Mutating a minibinder against a bacterial Fido domain protein

The target was a Fido domain-containing protein from bacteria, and the binder was a 63-residue miniprotein.

Target sequence: MATVKAKFNMTAEENIFVIKRNIVDYIWKSARLEGIRITYADTEAICNGGIVSNLKADDVVAINNLKHAWQFVIESVKYPIDFPYICEIHKYVGSNLIRGAGSIRNVPVSIGGTTWKPDMPIESKITEELVDILRIESPTERGITLMLHIMRRQMFLDGNKRTSMFVANHVMISSGAGIITIPIEYQRDFTALLIRFYETYKKNEIINYVYEHCIDGIEFR

Starting binder: MTKEEFVKTFLKLLKKGALIDKDYKLFDNEVLGEDYKEIPKEKRKKAAKEAKSPKEFVEELKK

The predicted pose of the binder on its target:
């Protein structure tokens, strides 16, 4: 495991300020990671309640869901992460978009780009795994490890990447360690590394990639 | 994050010289609302030096 030193040393309040400064950018990057073909300008318009043309209704819902999920995470950083918290984030991510939003799936899923299939998620097993991960001392390592674990578990019918990134960012905000966000130019490589992690369960390469390229923040000292 | 916490953080960053132009627009949208025009940066710096609380800072800007 790589030695993971925090890249930023903000307060939680400073971390939230940076998120509020950059929220449109983070929403845009998250939408692009999900394959939504949207510009930054259209993302901004949707976030401000404006009208955009030539977008699918579901894509507009997805953007607004991401806005509301960010608002929820910012307001809930003082609460612990647990299984119900992850499900609550998924309610925001999947609202009016994903069948069974907020509920662990009870049917198999498959993942594009691989023949690997996740096991059926089991609440009690995931709850135990969360305890172990949340004990990781480095907040940056904890956040990245948590994200990847939840992504691979595939707890929900859809929205697993979005949900996992929000849960990880709860860790990052709480510790002032920055924001995990995948810049457009790194999304293809991130996706390829994620599939490899799913297939092999070897996490060092993708942890190092996220650490190197996918943490935003500001030095305020 | 409450409005008061946001104002406190904004003040801290203003005093450190860590703000960028869009942060002033963000502050105006989050705190002041639609009735207030662009406030000069020098007025913000003066109010930040003189205010004894986040609430007093906001009140001074509204004058």
């Amino acid at each position: 495991m790589a030695t993971v030193k925090a890249k930023f040393n903000m307060t939680a309040e400073e971390n939230i300020f940076v998120i509020k400064r950059n929220i449109v950018d983070y929403i845009w990057k998250s939408a692009r990671l999900e394959g939504i073909r949207i510009t930054y300008a259209d993302t901004e318009a949707i976030c401000n309640g404006g009208i955009v043309s030539n977008l699918k209704a579901d894509d507009v819902v997805a953007i607004n869901n991401l806005k509301h999920a960010w608002q929820f995470v910012i307001e809930s950083v003082k609460y612990p992460i647990d299984f119900p918290y992850i499900c609550e984030i998924h309610k925001y991510v999947g609202s009016n978009l994903i069948r069974g939003a907020g509920s662990i799936r009870n049917v198999p899923v498959s993942i594009g780009g691989t023949t690997w299939k996740p096991d059926m998620p089991i609440e009690s097993k995931i709850t135990e795994e969360l305890v172990d991960i949340l004990r990781i001392e480095s907040p940056t390592e904890r956040g990245i490890t948590l994200m990847l674990h939840i992504m691979r578990r595939q707890m929900f019918l859809d929205g697993n990447k979005r949900t996992s990134m929000f849960v990880a960012n709860h860790v990052m905000i709480s510790s002032g360690a920055g924001i995990i966000t995948i810049p457009i130019e790194y999304q293809r490589d991130f996706t390829a590394l994620l599939i490899r992690f799913y297939e092999t369960y070897k996490k060092n390469e993708i942890i190092n990639y996220v650490y190197e390229h996918c943490i935003d923040g500001i030095e305020f000292r | 994050m409450t409005k008061e916490e946001f104002v406190k953080t904004f003040l801290k960053l203003l005093k450190k010289g860590a703000l960028i132009d869009k942060d002033y627009k963000l502050f105006d949208n989050e705190v002041l609302g639609e009735d207030y025009k662009e406030i000069p940066k020098e007025k913000r710096k003066k109010a930040a030096k003189e205010a004894k609380s986040p609430k007093e800072f906001v009140e001074e800007l509204k004058k």

The site was mainly a helical stretch of the target in which the aromatic Phe17 sat between acidic Glu13 and Glu14 on one side and basic Lys20 and Arg21 on the other, with Ile218 and Phe220 on a nearby loop. The binder faced it with its first two helices and the loop between them. All the structures and outcomes here were computed, and none was measured.

Each step was compared with the parent sequence, meaning the best design up to that point. Mutations always refer to the binder.

Step 1. Ile20 to Glu ranked worse. Ile20, in the loop between the helices, had rested against the target's Arg21. Glutamate kept that contact and added a salt bridge, while the binder's Lys22 gained a hydrogen bond to the target's Asn22. An acid beside an arginine looked like a natural match, so the contacts did not explain the loss.

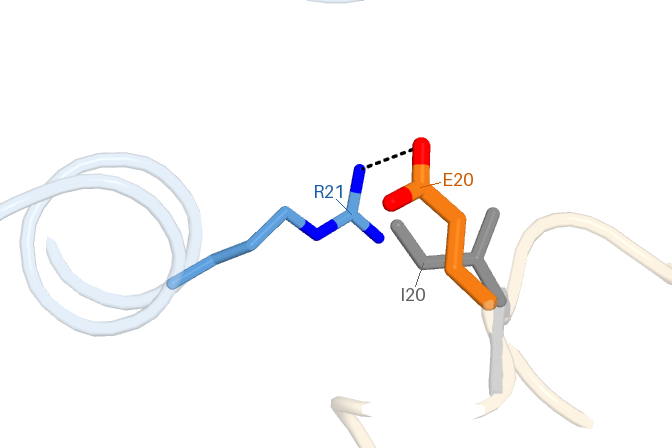
Ile20 to Glu beside the target's Arg21, with the old side chain gray, the new one orange and target residues blue. Each close-up shows one of several predicted models, with close polar atoms joined by dashes; the text follows the consensus of the predictions, so the two can differ.

Step 2. Ile20 to Leu together with Leu26 to Gly ranked far worse. Ile20 had touched the target's Arg21 and Leu26, in helix 2, its Lys20, but the variant could not be placed reliably on the target. Glycine removes a hydrophobic side chain and tends to destabilize helices, which made it a suspect, though the two mutations were not separated.

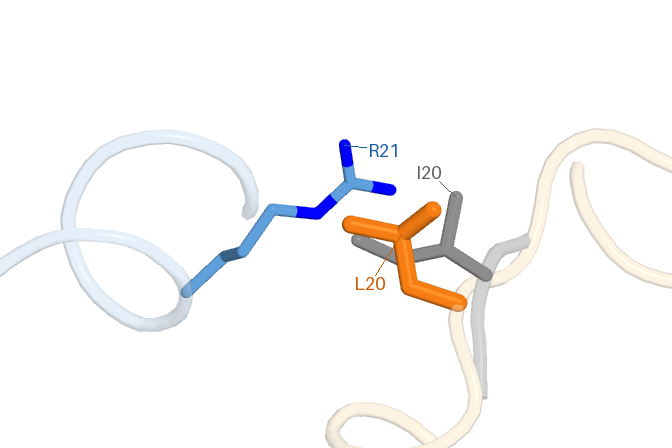
Ile20 to Leu, shown with the target's Arg21.

Step 3. With Met1 to Leu and Ile20 to Asp, computed binding went down sharply. Met1 had lain across the target's Glu13 and Ile16, and Ile20 against Arg21. No dependable binding arrangement emerged for the variant. Leucine is branched and less flexible than methionine, and aspartate offers little nonpolar surface, so either could have spoiled the fit.

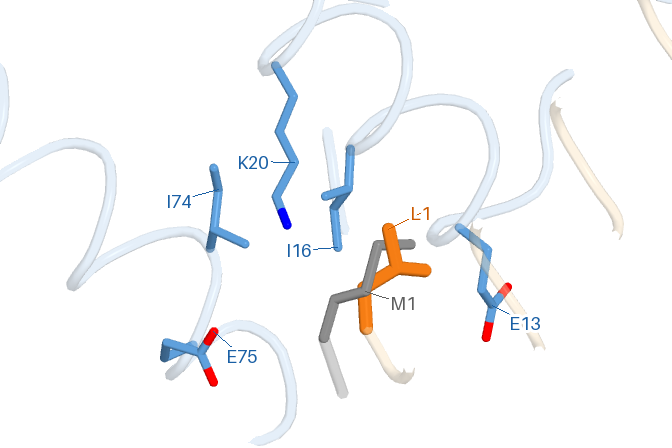
Met1 to Leu among the target's Glu13, Ile16, Lys20, Ile74 and Glu75.

Step 4. Met1 to Tyr plus Leu19 to Tyr was strongly disfavored by the calculation. The parent sequence had Met1 against the target's Glu13 and Ile16 and the loop residue Leu19 against its Phe17. The variant's position was too uncertain to read new contacts from. A rigid ring with a polar tip may have been hard to accommodate at either spot.

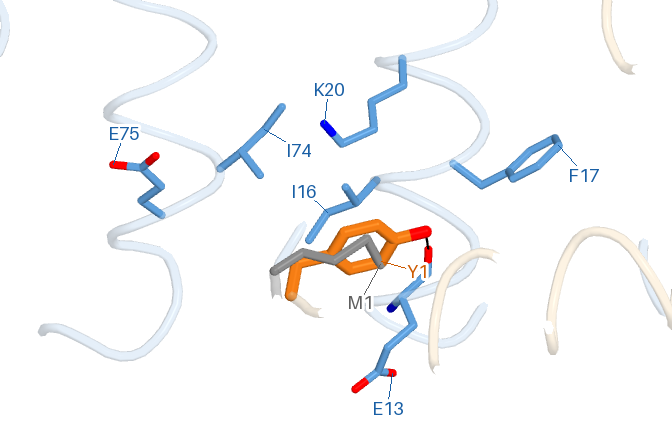
Met1 to Tyr, with target residues including Glu13, Ile16, Phe17 and Lys20.

Step 5. Phe6 to Leu ranked about the same. Phe6, in helix 1, had reached both Phe17 and Lys20 of the target, whereas the smaller leucine reached only Phe17. Meanwhile the binder's Met1 picked up Lys20 and its Leu26 picked up Phe17. Those neighbors may have made up for the missing ring. With no gain, Phe6 was kept.

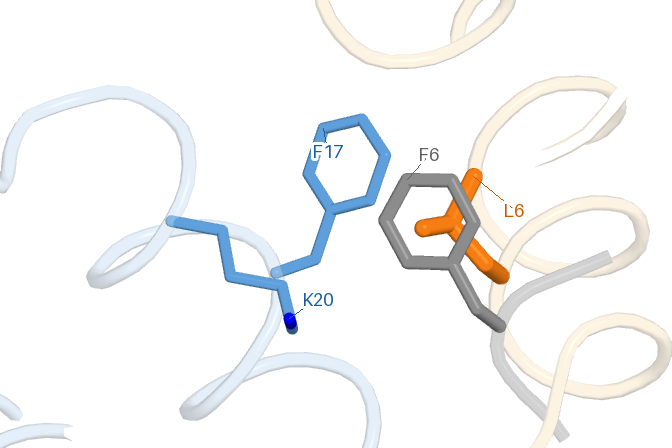
Phe6 to Leu next to the target's Phe17 and Lys20.

Step 6. The variant carrying Lys12 to Arg and Asp23 to Thr was predicted to bind much more weakly. Lys12, in helix 1, had formed a salt bridge with the target's Glu14. Asp23, in helix 2, had formed one with Arg21 while also touching Phe17. The variant had no trustworthy placement. Arginine preserved the charge at position 12, but threonine gave it up at 23, so a lost pairing with Arg21 was a plausible cause.

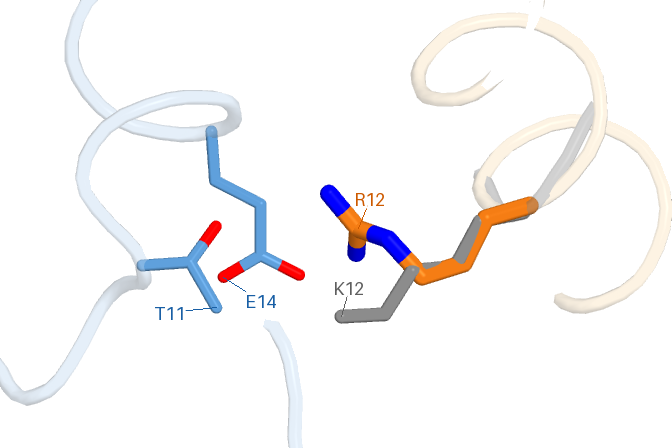
Lys12 to Arg, overlaid on the parent sequence's pose, with the target's Thr11 and Glu14.

Step 7. Lys12 to Leu combined with Leu26 to Tyr ranked much worse. Leucine could not replace the salt bridge to the target's Glu14 and only grazed that residue. Tyr26 made just a marginal contact with the target's Lys20, where Leu26 had nestled, and the binder's Glu30 lost its salt bridge to the same lysine. A new hydrogen bond from the binder's Lys22 to the target's Tyr40 evidently did not offset losing two charge pairs.

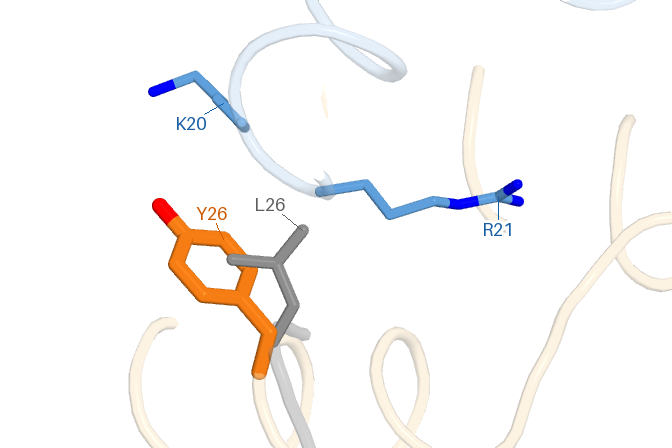
Leu26 to Tyr near the target's Lys20 and Arg21.

Step 8. Lys12 to Arg, on its own, ranked better. Arginine kept the salt bridge to the target's Glu14 and also lay against that residue, as its broad, flat guanidinium group is well suited to do. Along helix 1, Thr9 gained contact with the target's Glu13 and Leu13 with its Glu14, while Lys16 traded a hydrogen bond to the backbone of Phe220 for packing against it. The helix seemed to sit more snugly, and Arg12 entered the parent sequence. This also pointed to Asp23 to Thr as the damaging mutation in step 6.

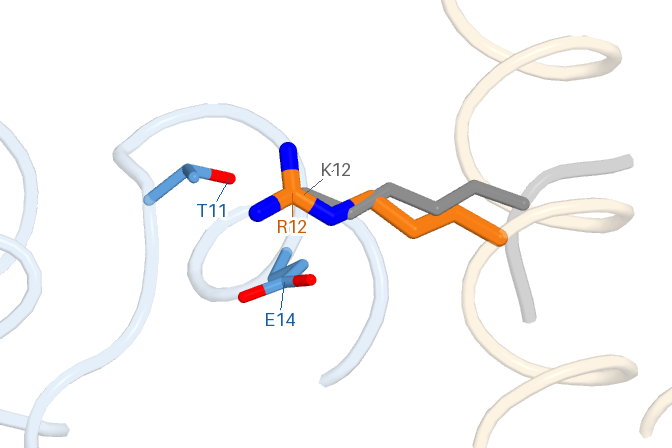
Lys12 to Arg facing the target's Thr11 and Glu14.

Step 9. Computed binding fell steeply with Phe10 to Tyr and Leu19 to Lys. Phe10, in helix 1, and Leu19, in the loop, had both pressed against the target's Phe17, and the variant could not be docked convincingly. Adding a hydroxyl and a charge around a nonpolar ring probably carried a cost in shedding water, although neither mutation could be blamed individually.

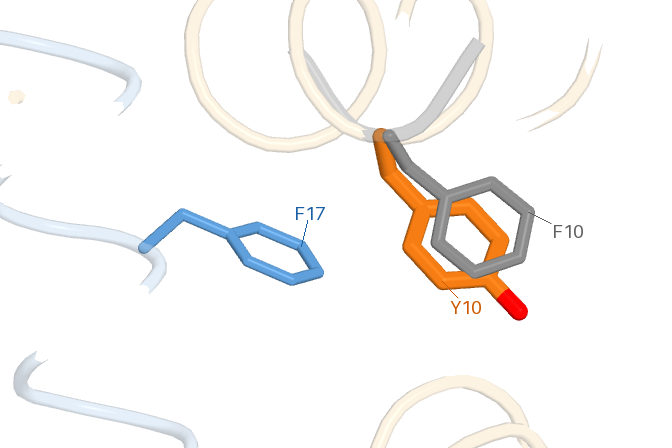
Phe10 to Tyr, superposed on the parent sequence's pose, beside the target's Phe17.

Step 10. The calculation heavily disfavored Ala18 to Ile paired with Glu30 to Lys. Ala18, in the loop, had touched the target's Phe220 and hydrogen bonded to Arg21 through its own backbone. Glu30, in helix 2, had formed a salt bridge with the target's Lys20. The variant's placement was unreliable. Isoleucine may have crowded the loop, and the charge reversal would have turned attraction to Lys20 into repulsion.

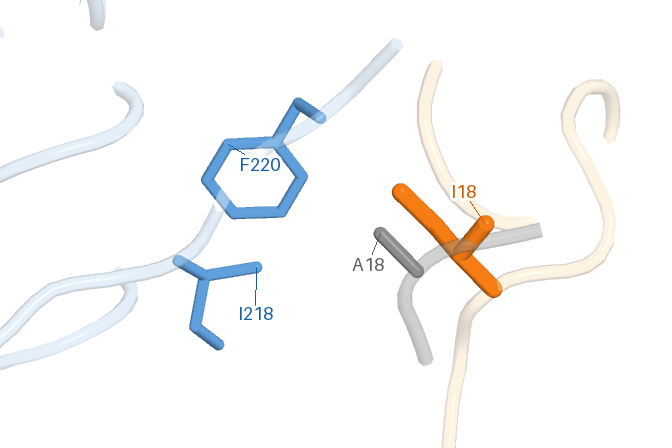
Ala18 to Ile with the target's Ile218 and Phe220.

Step 11. Phe6 to Leu along with Ile20 to Phe ranked far worse. The old side chains had met the target's Phe17 and Lys20 (Phe6) and its Arg21 (Ile20), but the new complex was too poorly defined to compare. Since Leu6 had been neutral in step 5, the bulky ring at position 20 was the likelier problem, with the caveat that the parent sequence had changed since then.

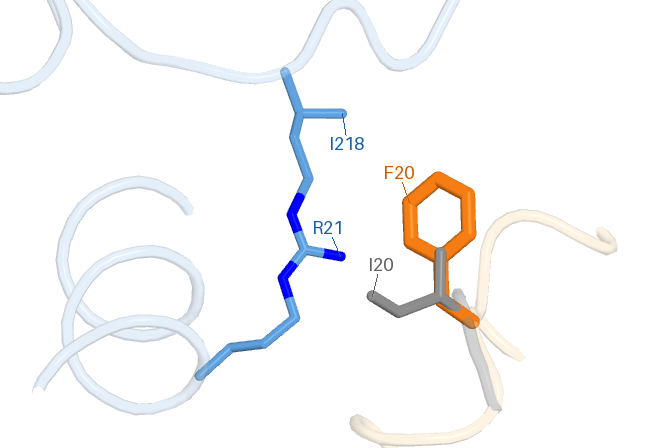
Ile20 to Phe near the target's Arg21 and Ile218.

Step 12. Ile20 to Glu, this time alongside the inherited Arg12, was predicted to bind far more weakly. Ile20 had still been resting on the target's Arg21, and with glutamate there the model found no arrangement it could support. On two different backgrounds, then, this mutation alone had failed to help, despite the complementary charge.

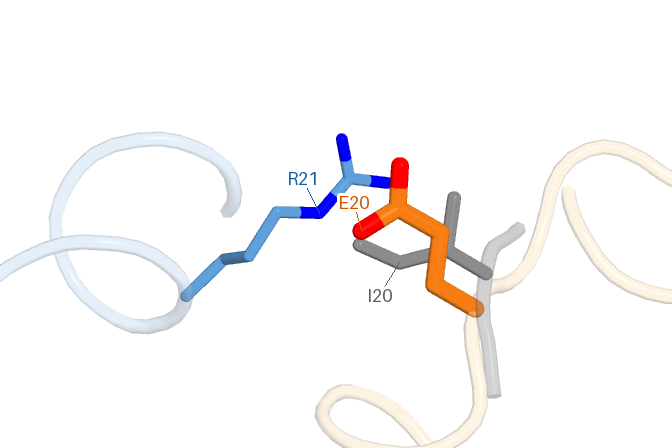
Ile20 to Glu, laid onto the parent sequence's pose, with the target's Arg21.

Step 13. Leu19 to Gln with Lys22 to Tyr sent computed binding well down. Leu19 had covered part of the target's Phe17. Lys22, in helix 2, had lain along Arg21 and hydrogen bonded both to that residue's backbone and to the target's Asn22. The variant's contacts could not be established. Every variant that replaced Leu19 had now fared badly, which suggested a need for a nonpolar side chain there, though each had carried a second mutation.

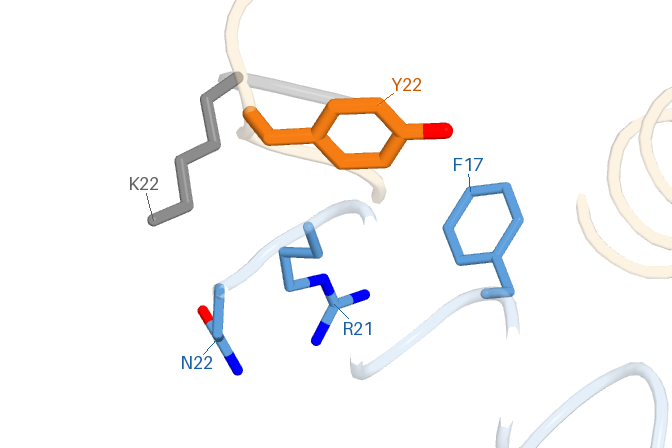
Lys22 to Tyr, overlaid on the parent sequence's pose, among the target's Phe17, Arg21 and Asn22.

Step 14. Ile20 to Glu together with Asp28 to Ser was favored by the calculation. Glu20 retained isoleucine's contact with the target's Arg21 and added a salt bridge. Position 28, in helix 2, made no consistent contact with the target before or after. Yet Ser28 was the only difference from step 12, so it mattered when Glu20 was present, for reasons the contacts did not reveal. Removing one acid may have balanced the addition of another, or subtly altered helix 2. Ser28 was never tested alone, and both mutations were carried into the parent sequence.

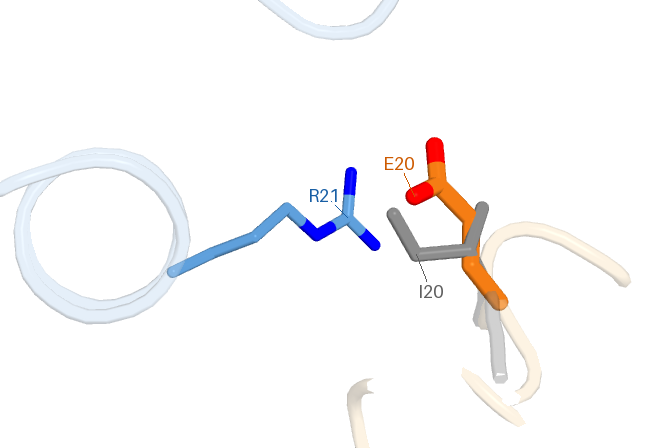
Ile20 to Glu alongside the target's Arg21.

Step 15. Ala18 to Trp ranked much worse. Alanine had tucked against the target's Ile218 and Phe220 while its backbone hydrogen bonded to Arg21. Tryptophan kept both nonpolar contacts but lost the hydrogen bond. The binder's Leu13, Lys16 and Glu20 also lost their packing against Glu14, Phe220 and Arg21, respectively, and its Lys22 ended up near the like-charged Arg21. The large ring probably pushed the loop out of position, consistent with the crowding suspected for isoleucine in step 10.

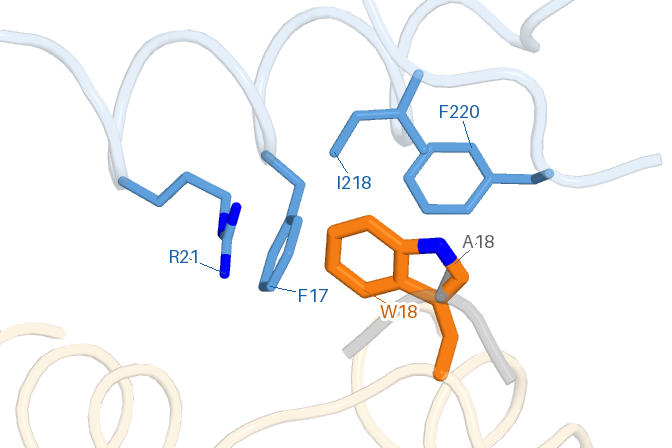
Ala18 to Trp amid the target's Phe17, Arg21, Ile218 and Phe220.

Step 16. Computed binding dropped a long way with Leu14 to Phe. Neither side chain at this helix 1 position made lasting contact with the target, so the interface offered no direct explanation. The larger ring may have disturbed the binder's own packing, and with it the way the helices were presented.

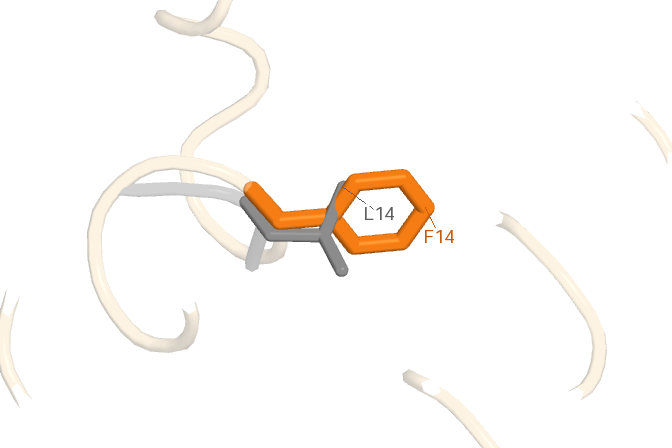
Leu14 to Phe, with no target residue close enough to be drawn.

Step 17. Thr9 to Asn was strongly disfavored by the calculation. From helix 1, Thr9 had touched the target's Glu13, Glu14 and Phe17 all at once, and the variant had no well-defined place on the target. Threonine is compact and carries a methyl group that can meet an aromatic ring. The more polar asparagine lacks that group and presumably fitted this junction poorly.

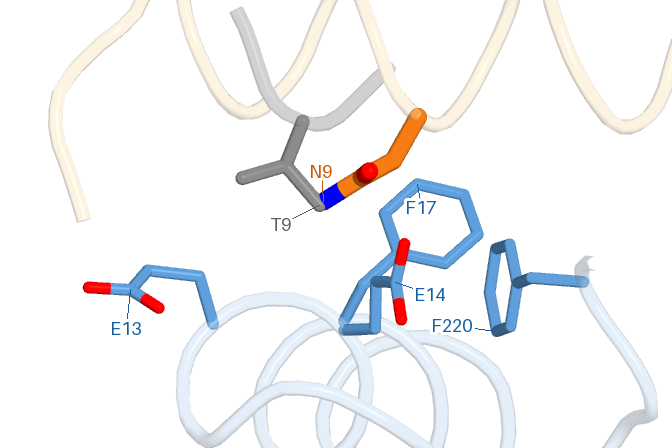
Thr9 to Asn with the target's Glu13, Glu14, Phe17 and Phe220.

Step 18. Met1 to Gln plus Arg12 to Lys was predicted to bind much more weakly. Met1 had spread across the target's Glu13, Ile16 and Lys20, with its backbone hydrogen bonded to Glu75. Glutamine still touched Ile16, but met Lys20 and the Glu13 backbone through hydrogen bonds and lost the Glu75 link. Lys12 kept the salt bridge to the target's Glu14 and touched Phe220. In the loop, Ala18 lost contact with Ile218, and Glu20 no longer lay against Arg21. Undoing step 8 probably contributed, as may trading nonpolar packing for hydrogen bonds, but their shares could not be separated.

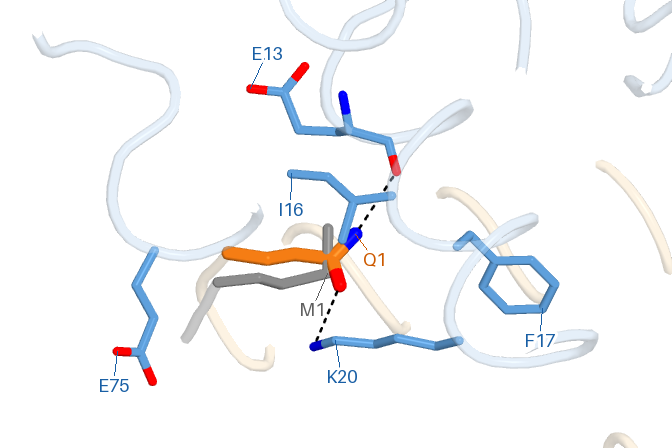
Met1 to Gln among the target's Glu13, Ile16, Phe17, Lys20 and Glu75.

The best design overall came from step 14 and carried Lys12 to Arg, Ile20 to Glu and Asp28 to Ser. It ranked far better than the starting binder, and its modelled interface was well defined.

Final binder: MTKEEFVKTFLRLLKKGALEDKDYKLFSNEVLGEDYKEIPKEKRKKAAKEAKSPKEFVEELKK

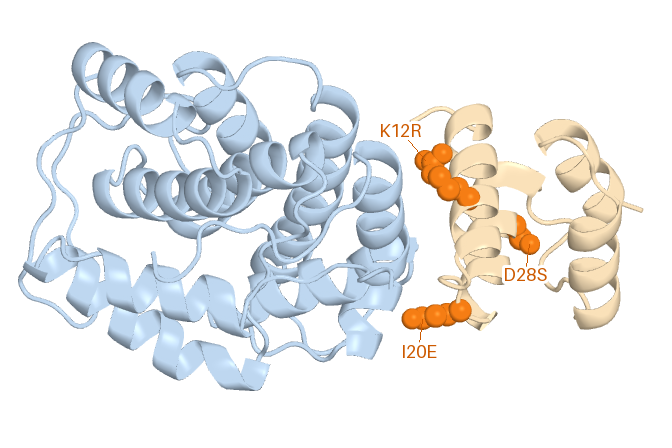
The whole final complex, with the target pale blue, the binder pale orange and side chains that differ from the start as orange spheres.

Taken together, the predictions favored a largely nonpolar cradle for the target's Phe17, built from the binder's Phe6, Thr9, Phe10, Leu13, Leu19 and Leu26. Leucine was tolerated at position 6, while position 9 preferred threonine to asparagine. At the edges, the best design kept a flexible Met1 over the target's Ile16 and a small Ala18 against Ile218 and Phe220, with the alanine's backbone reaching Arg21.

Around that center, the predictions favored complementary charges: arginine over lysine at binder position 12 for the target's Glu14, and acids at 23 and 30 for its Arg21 and Lys20. Glutamate at position 20 helped only in company with Ser28. The calculation disfavored bulk at position 18 and phenylalanine at 14, even though the latter made no steady target contact. On the less direct evidence of paired mutations, it also argued against polar replacements around Phe17, glycine or tyrosine at 26, and removing or reversing the charges that formed the salt bridges.